# A nanobody meets a Roadblock/LAMTOR2 domain

Our target is a Roadblock/LAMTOR2 domain-containing protein.

Here is its sequence: MVDKKVLEQKLAELMDLVPECEGLIAADLSGKVLVGQTLTDMDHGKIAKTCATIIKDSNGLGSDIGKGSLKTTTIELDDGYAVLVGAEENVLIALAGLDGRSSLGLLKRNLLSISKL

And here is the starting nanobody, numbered sequentially along its chain: EVQLLESGGGEVQPGGSLRLSCAASGFTFSSYHMHWYRQAPGKQREWVSTILSSGKTGYAESVKGRFTISRDNAKNTLYLQMSSLRAEDTAVYYCARSRYGGFDIDVWGQGTLVTVKP

The predicted pose of the binder on its target:
Amino acid sequence: MVDKKVLEQKLAELMDLVPECEGLIAADLSGKVLVGQTLTDMDHGKIAKTCATIIKDSNGLGSDIGKGSLKTTTIELDDGYAVLVGAEENVLIALAGLDGRSSLGLLKRNLLSISKL
Amino acid sequence: EVQLLESGGGEVQPGGSLRLSCAASGFTFSSYHMHWYRQAPGKQREWVSTILSSGKTGYAESVKGRFTISRDNAKNTLYLQMSSLRAEDTAVYYCARSRYGGFDIDVWGQGTLVTVKP
């Protein structure tokens, strides 16, 4: 559905817009990577599969607690953040270091916008 | 035909410096992420550094602060400036490209040998 070239362009623009962003990965719902851009060599496929599971389970949690469908998942780690957004056909993942805390809102907003393509 | 041709390898003393170049041809260089990998004798090829099409850079921990990756899109050339070289940096260095899959390398260079004498 979403053109891989369009995804690549949008993710490149987001990478440029947010200096603190260290990685962006777009995958299908099974976790197969469509586009991946990271500053360090990491297994994009493994990351995407893990994130797809987290999104599925987080959406299930939203249903179980009566708060509806998942919008975003933000994971705070010892050395950084991951922001996950599920879309109709895609999962979108942004990675940032600790300096990305002030940019989480911008990352969420842009990932949500890209998810509607 | 897509080609990546590395140059600049040689022998150097510990603490010395070398600059590697990779001449690219046959594709729109500016649209690709570019990488340096290396392979020491008897070891697997390992990632060294990346420069994304956006210009953002990343480094393996073992070379951070000592190596600098850069690109000149006008000259279709990728560079690796290596300084404070150590014996463990001895390896064949490879230029590599990717686009959609991030680190899914679809073209490799032939390599250039860097030897840091003990």
């Amino acid at each position: 559905m979403v053109d891989k070239k369009v995804l690549e362009q949008k993710l490149a623009e987001l990478m440029d817009l947010v200096p603190e962003c260290e990685g962006l990965i777009a995958a299908d719902l099974s976790g197969k990577v469509l586009v991946g851009q990271t500053l360090t060599d990491m297994d994009h496929g493994k990351i995407a599969k893990t994130c797809a599971t987290i999104i599925k389970d987080s959406n299930g949690l939203g249903s179980d607690i009566g708060k509806g469908s998942l919008k975003t998942t933000t994971i705070e780690l010892d050395d950084g953040y991951a922001v996950l957004v599920g879309a109709e056909e895609n999962v979108l993942i942004a990675l940032a270091g600790l300096d990305g805390r002030s940019s989480l809102g911008l990352l969420k907003r842009n990932l949500l916008s890209i998810s509607k393509l | 035909e897509v080609q990546l041709l590395e140059s600049g390898g040689g022998e150097v003393q510990p603490g010395g410096s070398l600059r590697l170049s990779c001449a690219a041809s046959g594709f729109t260089f500016s649209s690709y992420h570019m990488h340096w990998y290396r392979q020491a004798p008897g070891k697997q090829r390992e990632w060294v550094s990346t420069i994304l099409s956006s210009g953002k850079t990343g480094y393996a921990e073992s070379v951070k602060g000592r190596f600098t990756i850069s690109r000149d899109n006008a000259k279709n050339t990728l560079y690796l400036q290596m300084s404070s070289l150590r014996a463990e940096d001895t390896a064949v260095y490879y230029c590599a490209r990717s686009r959609y899959g991030g680190f899914d390398i679809d073209v490799w260079g032939q390599g250039t040998l860097v030897t840091v004498k003990p």

Every structure and binding effect I describe is a computed prediction, not a measurement.

## CDR2 and the target's loops

We begin with two substitutions in the binder's CDR2, p.Lys56Arg and p.Tyr59Glu. Lys56 hydrogen-bonds to the target's backbone at Met15, Val18 and Cys21, and lies against Met15, Pro19 and Leu39. Tyr59 only grazes the target's Leu39.

In this variant, predicted binding is far stronger than at the start, and we carry both substitutions forward. Arg56 bonds to the target's backbone at Met15, Pro19 and Cys21 and still rests on Met15 and Leu39, while Glu59 stays peripheral. Arginine's broad guanidinium group may suit those backbone carbonyls better, but we cannot divide the credit between the two changes.

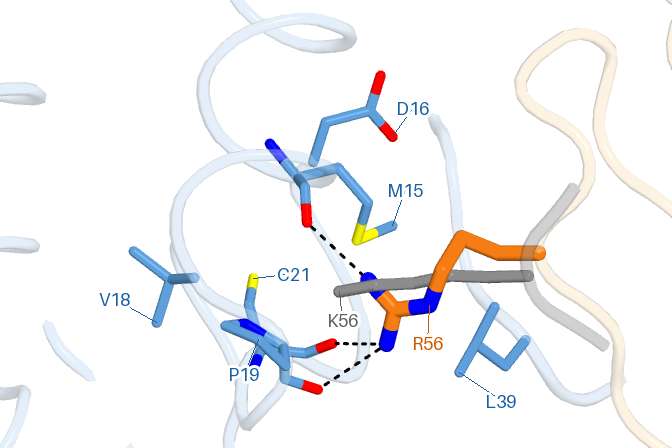
Here is p.Lys56Arg, with the old side chain in gray, the new one in orange, and target residues including Met15, Val18, Pro19 and Cys21 in blue. In every panel, a dashed line is a polar contact in that particular model; the text counts only contacts that most of the models share.

## CDR3 and the target's N-terminal helix

Now take p.Tyr100Lys, in CDR3. The binder's Tyr100 rests against Lys4 and Glu8 on a target helix, and its backbone hydrogen-bonds to that of Gly36, on a target strand.

This substitution is predicted to reduce binding sharply compared with the best design so far. The variant has no reliable placement on the target, so I can only infer that a flexible, charged chain is a poor replacement for the ring's flat surface.

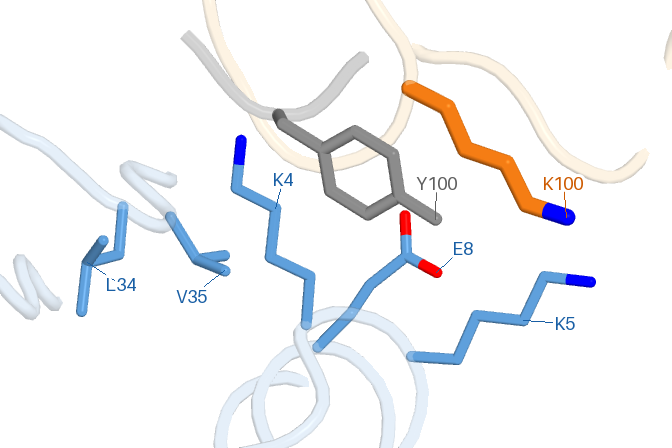
The p.Tyr100Lys variant is laid onto the earlier pose, beside target residues Lys4, Lys5 and Glu8.

What about p.Tyr100Ser, which puts a small polar residue where that ring meets the target's Lys4 and Glu8?

With this substitution, the nanobody is expected to bind far less strongly, and its contacts are uncertain. Serine has a hydroxyl and could in principle make the same backbone bond, which suggests that the ring is what we are missing.

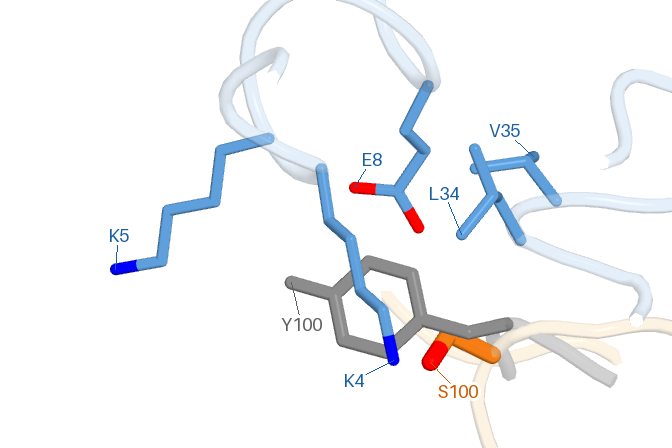
We see p.Tyr100Ser on the earlier pose, with the target's Lys4, Glu8 and Val35.

## Around the target's Thr38 and Glu8

The next step is p.Thr50Asp, in CDR2, where threonine makes only light contact with the target's Thr38 and Leu39.

In this variant, modelled binding is far weaker than in the best design so far. No dependable complex emerges. Perhaps the position is sheltered enough that a carboxylate would lose its water without finding a partner.

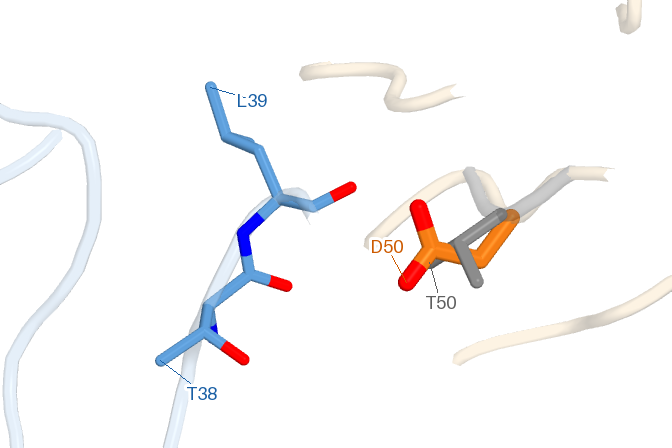
This overlay on the earlier pose shows p.Thr50Asp with the target's Thr38 and Leu39.

Back in CDR3, we have p.Arg99Gln. The binder's Arg99 lies against the target's Glu8 and forms a salt bridge with it.

The substitution reduces predicted binding. Gln99 just brushes the target's Gly36, and Glu8 picks up a hydrogen bond from the binder's His33. That new bond apparently does not make up for the lost charge pair.

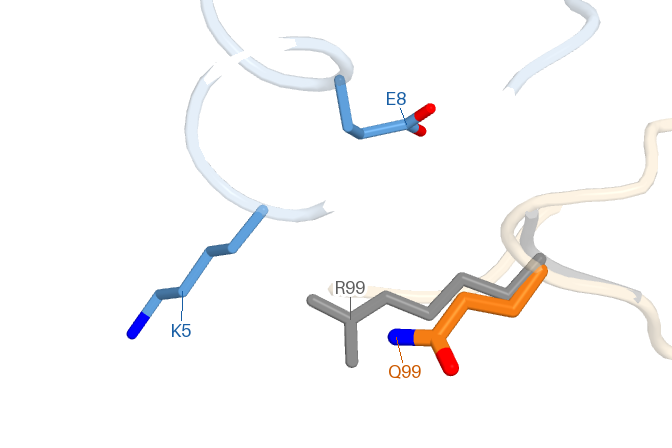
Here p.Arg99Gln appears with target residues Lys5 and Glu8.

Further along the loop comes p.Phe103Arg. The phenylalanine sits on the target's Thr38, Thr40 and Asp41, where a strand runs into a loop.

If we make this change, the nanobody is predicted to bind much less strongly, with no clear binding geometry. You might imagine arginine pairing with the target's Asp41, but this patch seems to prefer a ring lying across it.

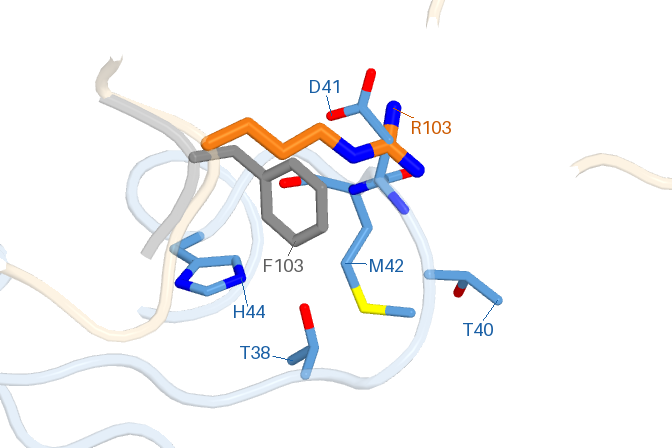
Placed on the earlier pose, p.Phe103Arg is shown among the target's Thr38, Thr40, Asp41 and His44.

## Hydrogen bonds and charges in CDR2 and CDR3

Now consider p.Arg56Ile together with p.Thr57Tyr. Arg56 bonds to the target's backbone at Met15, Pro19 and Cys21, while Thr57 scarcely reaches the target's Leu39.

In the double variant, computed binding is far weaker than in the best design so far, and we have no trustworthy contacts to inspect. Isoleucine's side chain cannot donate hydrogen bonds, which is a likely cost, though the bulky tyrosine may contribute.

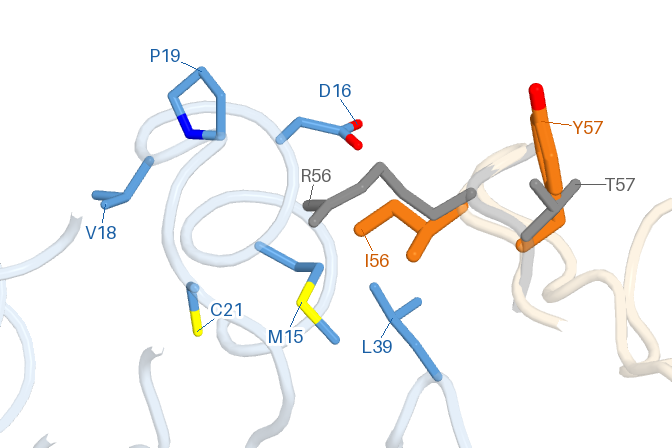
Both p.Arg56Ile and p.Thr57Tyr are laid onto the earlier pose, with the target's Met15, Pro19, Cys21 and Leu39.

In CDR3, p.Arg99Asn comes with p.Gly102Tyr. Arg99 supplies the salt bridge to the target's Glu8, and Gly102 makes a backbone-to-backbone hydrogen bond with the target's Gly36.

Together they greatly reduce predicted binding and leave the nanobody's position in doubt. Asparagine gives up the charge, and tyrosine may crowd a place where the backbones approach closely. Either could be responsible.

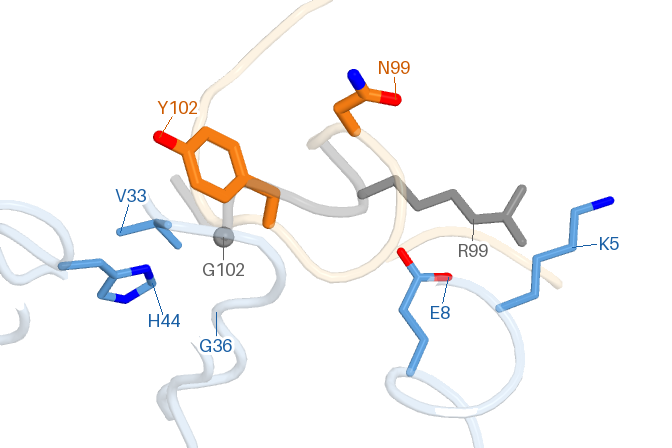
This view shows p.Arg99Asn and p.Gly102Tyr with the target's Glu8, Val33, Gly36 and His44.

Next is p.Arg99Lys alone, which keeps a positive charge where arginine both leans on the target's Glu8 and pairs with it.

So edited, the nanobody is expected to bind less strongly. Lys99 retains the salt bridge but loses the close packing. Taken with the glutamine variant, this suggests that arginine's shape matters as well as its charge.

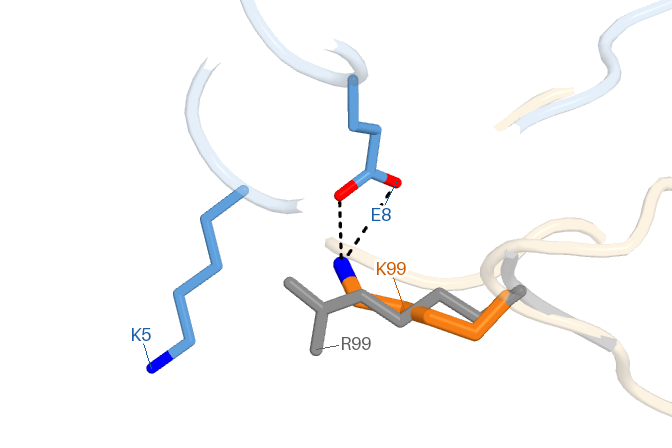
We see p.Arg99Lys alongside the target's Lys5 and Glu8.

## CDR2 around the target's Leu39

Let's turn to p.Arg56Trp. Besides bonding to the target's backbone, Arg56 lies along two of its hydrophobic residues, Met15 and Leu39.

In the tryptophan variant, predicted binding is far weaker than in the best design so far, and no convincing pose is found. Tryptophan offers plenty of hydrophobic surface, but its rigid ring probably cannot reproduce arginine's spread of hydrogen bonds.

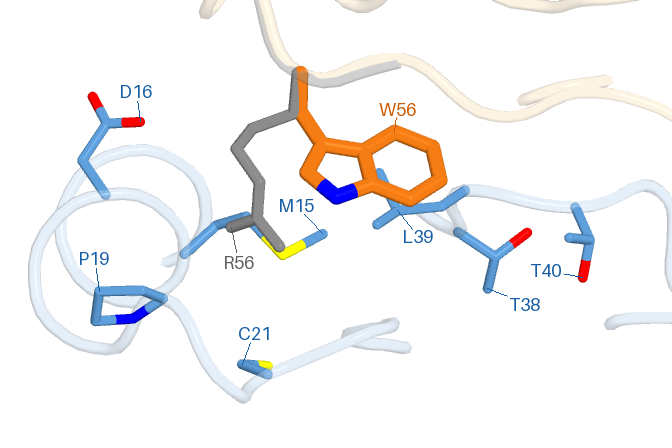
On the earlier pose, p.Arg56Trp appears with the target's Met15, Pro19, Cys21 and Leu39.

Nearby, p.Leu52Phe exchanges one hydrophobic side chain for another. The binder's Leu52 nestles against the target's Leu39.

This substitution sharply reduces modelled binding. The new contacts cannot be established, but a plausible reading is that the space fits leucine and cannot take a larger, stiffer ring.

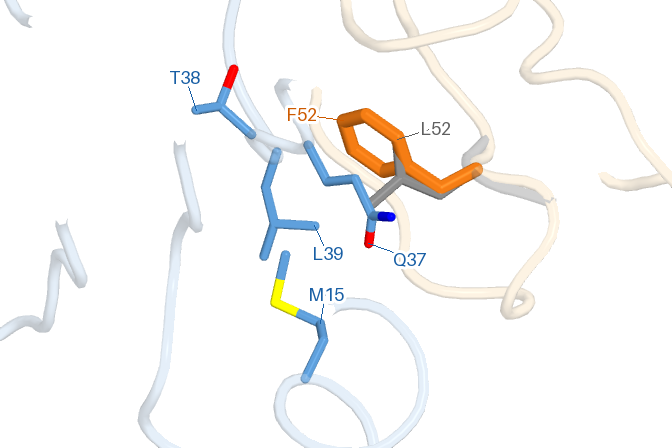
Here p.Leu52Phe is overlaid on the earlier pose, with the target's Met15, Gln37 and Leu39.

Now we combine p.Thr50Val with p.Arg56His. Thr50 skims the target's Thr38 and Leu39, and Arg56 reaches the target's backbone at Met15, Pro19 and Cys21.

With both changes, the nanobody is predicted to bind far less strongly, and it cannot be placed reliably. Histidine is shorter than arginine and mostly neutral, so it may miss those carbonyls. Valine removes threonine's hydroxyl, however, and we cannot separate the effects.

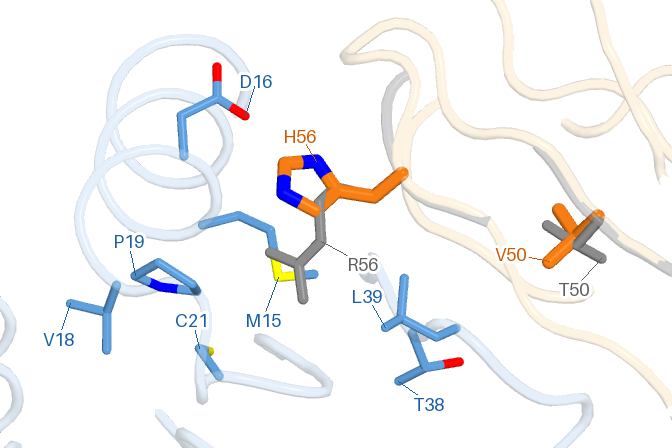
The earlier pose frames p.Thr50Val and p.Arg56His, with the target's Met15, Cys21, Thr38 and Leu39.

Another pair is p.Thr50Tyr and p.Glu59Tyr, the latter restoring the starting residue. Thr50 and Glu59 both lightly contact the target's Leu39, and Thr50 also grazes its Thr38.

In this variant, computed binding is much weaker than in the best design so far, with no settled arrangement of the complex. Tyrosine may be too large for position 50, Glu59 may help more than its slight contact suggests, or both may be true.

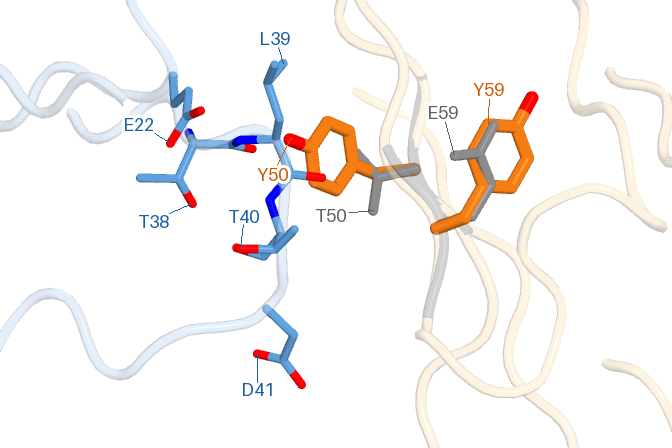
We see p.Thr50Tyr and p.Glu59Tyr on the earlier pose, with the target's Glu22, Thr38, Leu39 and Asp41.

## CDR3 and CDR1 along the helix and strand

Returning to CDR3, we take p.Arg99Glu with p.Phe103Thr. Arg99 pairs with the target's Glu8, and Phe103 covers the target's Thr38, Thr40 and Asp41.

The combination greatly reduces predicted binding, and the pose is uncertain. Glu99 would probably repel the target's Glu8, while threonine offers much less surface than phenylalanine. This step does not tell us which matters more.

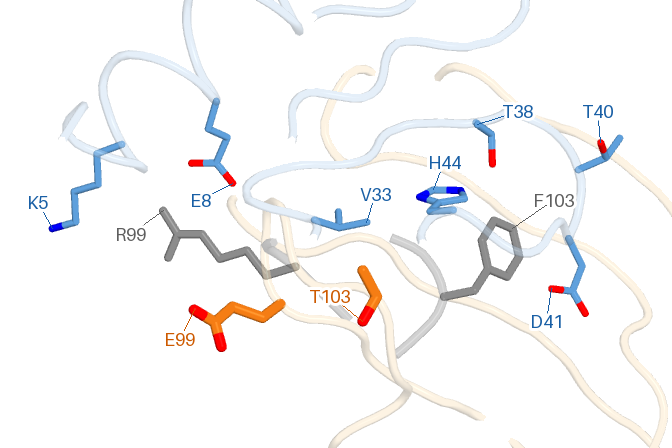
Laid onto the earlier pose, p.Arg99Glu and p.Phe103Thr appear with the target's Glu8, Thr38, Thr40 and Asp41.

Then comes p.Ser31Thr in CDR1, along with p.Gly101Gln in CDR3. Ser31 is only just in contact with the target's Glu8, as is Gly101 with the target's Gly36 and His44.

If we make these substitutions, the nanobody is expected to bind less strongly. Thr31 keeps the same marginal contact, while Gln101 settles against the target's Val33 and hydrogen-bonds to its backbone. Those added contacts do not explain the decline. Perhaps the loop benefits from glycine's flexibility, though threonine could also be the cause.

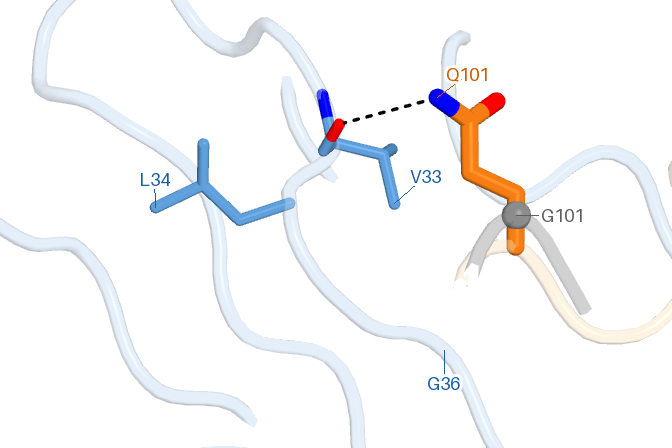
This close-up shows p.Gly101Gln with the target's Val33, Leu34 and Gly36.

With p.Tyr100Glu, we put an acidic side chain into CDR3. Recall that Tyr100 lies on the target's Lys4 and Glu8 and shares a backbone hydrogen bond with its Gly36.

In the glutamate variant, modelled binding is far weaker than in the best design so far, and we cannot say where the new side chain sits. It might attract the target's Lys4, but it might also repel Glu8. Since positive, neutral and negative replacements all fare poorly, the missing aromatic ring is the likeliest common cause.

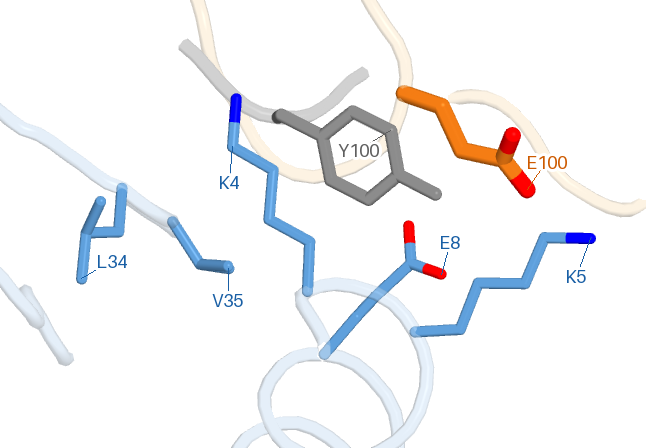
Here p.Tyr100Glu is set on the earlier pose, beside the target's Lys4, Lys5 and Glu8.

Now take p.Ser31Asp by itself, replacing the CDR1 serine at the fringe of the target's Glu8.

This substitution boosts predicted binding over the best design so far, and we keep it. Asp31 still only grazes the target's Glu8, which is itself negative, so the contacts offer no explanation. Longer-range attraction to the target's Lys4 and Lys5 is possible, but that is conjecture.

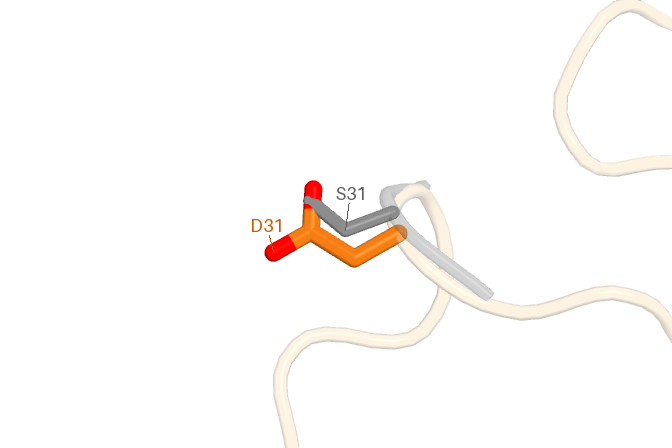
This view shows p.Ser31Asp, with no target residue close enough to be drawn.

## The whole interface

Our best design overall carries p.Ser31Asp, p.Lys56Arg and p.Tyr59Glu. It is predicted to bind far more strongly than the starting nanobody, though confidence in its modelled interface is only moderate.

Here is its sequence: EVQLLESGGGEVQPGGSLRLSCAASGFTFSDYHMHWYRQAPGKQREWVSTILSSGRTGEAESVKGRFTISRDNAKNTLYLQMSSLRAEDTAVYYCARSRYGGFDIDVWGQGTLVTVKP

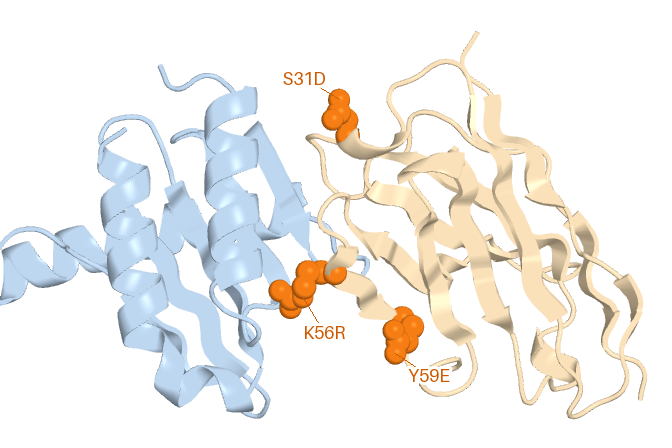
The final complex shows the target in pale blue and the binder in pale orange, with the side chains that differ from the start as orange spheres.

So what does this target want from a binder? In CDR2, the predictions favor a long, positive hydrogen-bond donor at position 56, reaching the target's backbone at Met15, Pro19 and Cys21. Arginine, accompanied by Glu59, does best among the variants we have seen. Around the target's Leu39, they favor the modest size of the binder's Leu52 and Thr50. The framework's Trp47 also covers this patch, though no step tests it.

In CDR3, they favor arginine at 99 to pair with the target's Glu8, and two aromatic rings: Tyr100 against the target's Lys4 and Glu8, and Phe103 across its Thr38, Thr40 and Asp41. In CDR1, they prefer aspartate to serine at 31.

On the same evidence, we should avoid trading either ring for a polar or charged side chain, replacing Arg99 even with lysine, putting bulky rings at 52 or 56, or placing aspartate at 50. The binder's Gly101 and Gly102 are probably best left small too, although we only see them changed alongside other substitutions.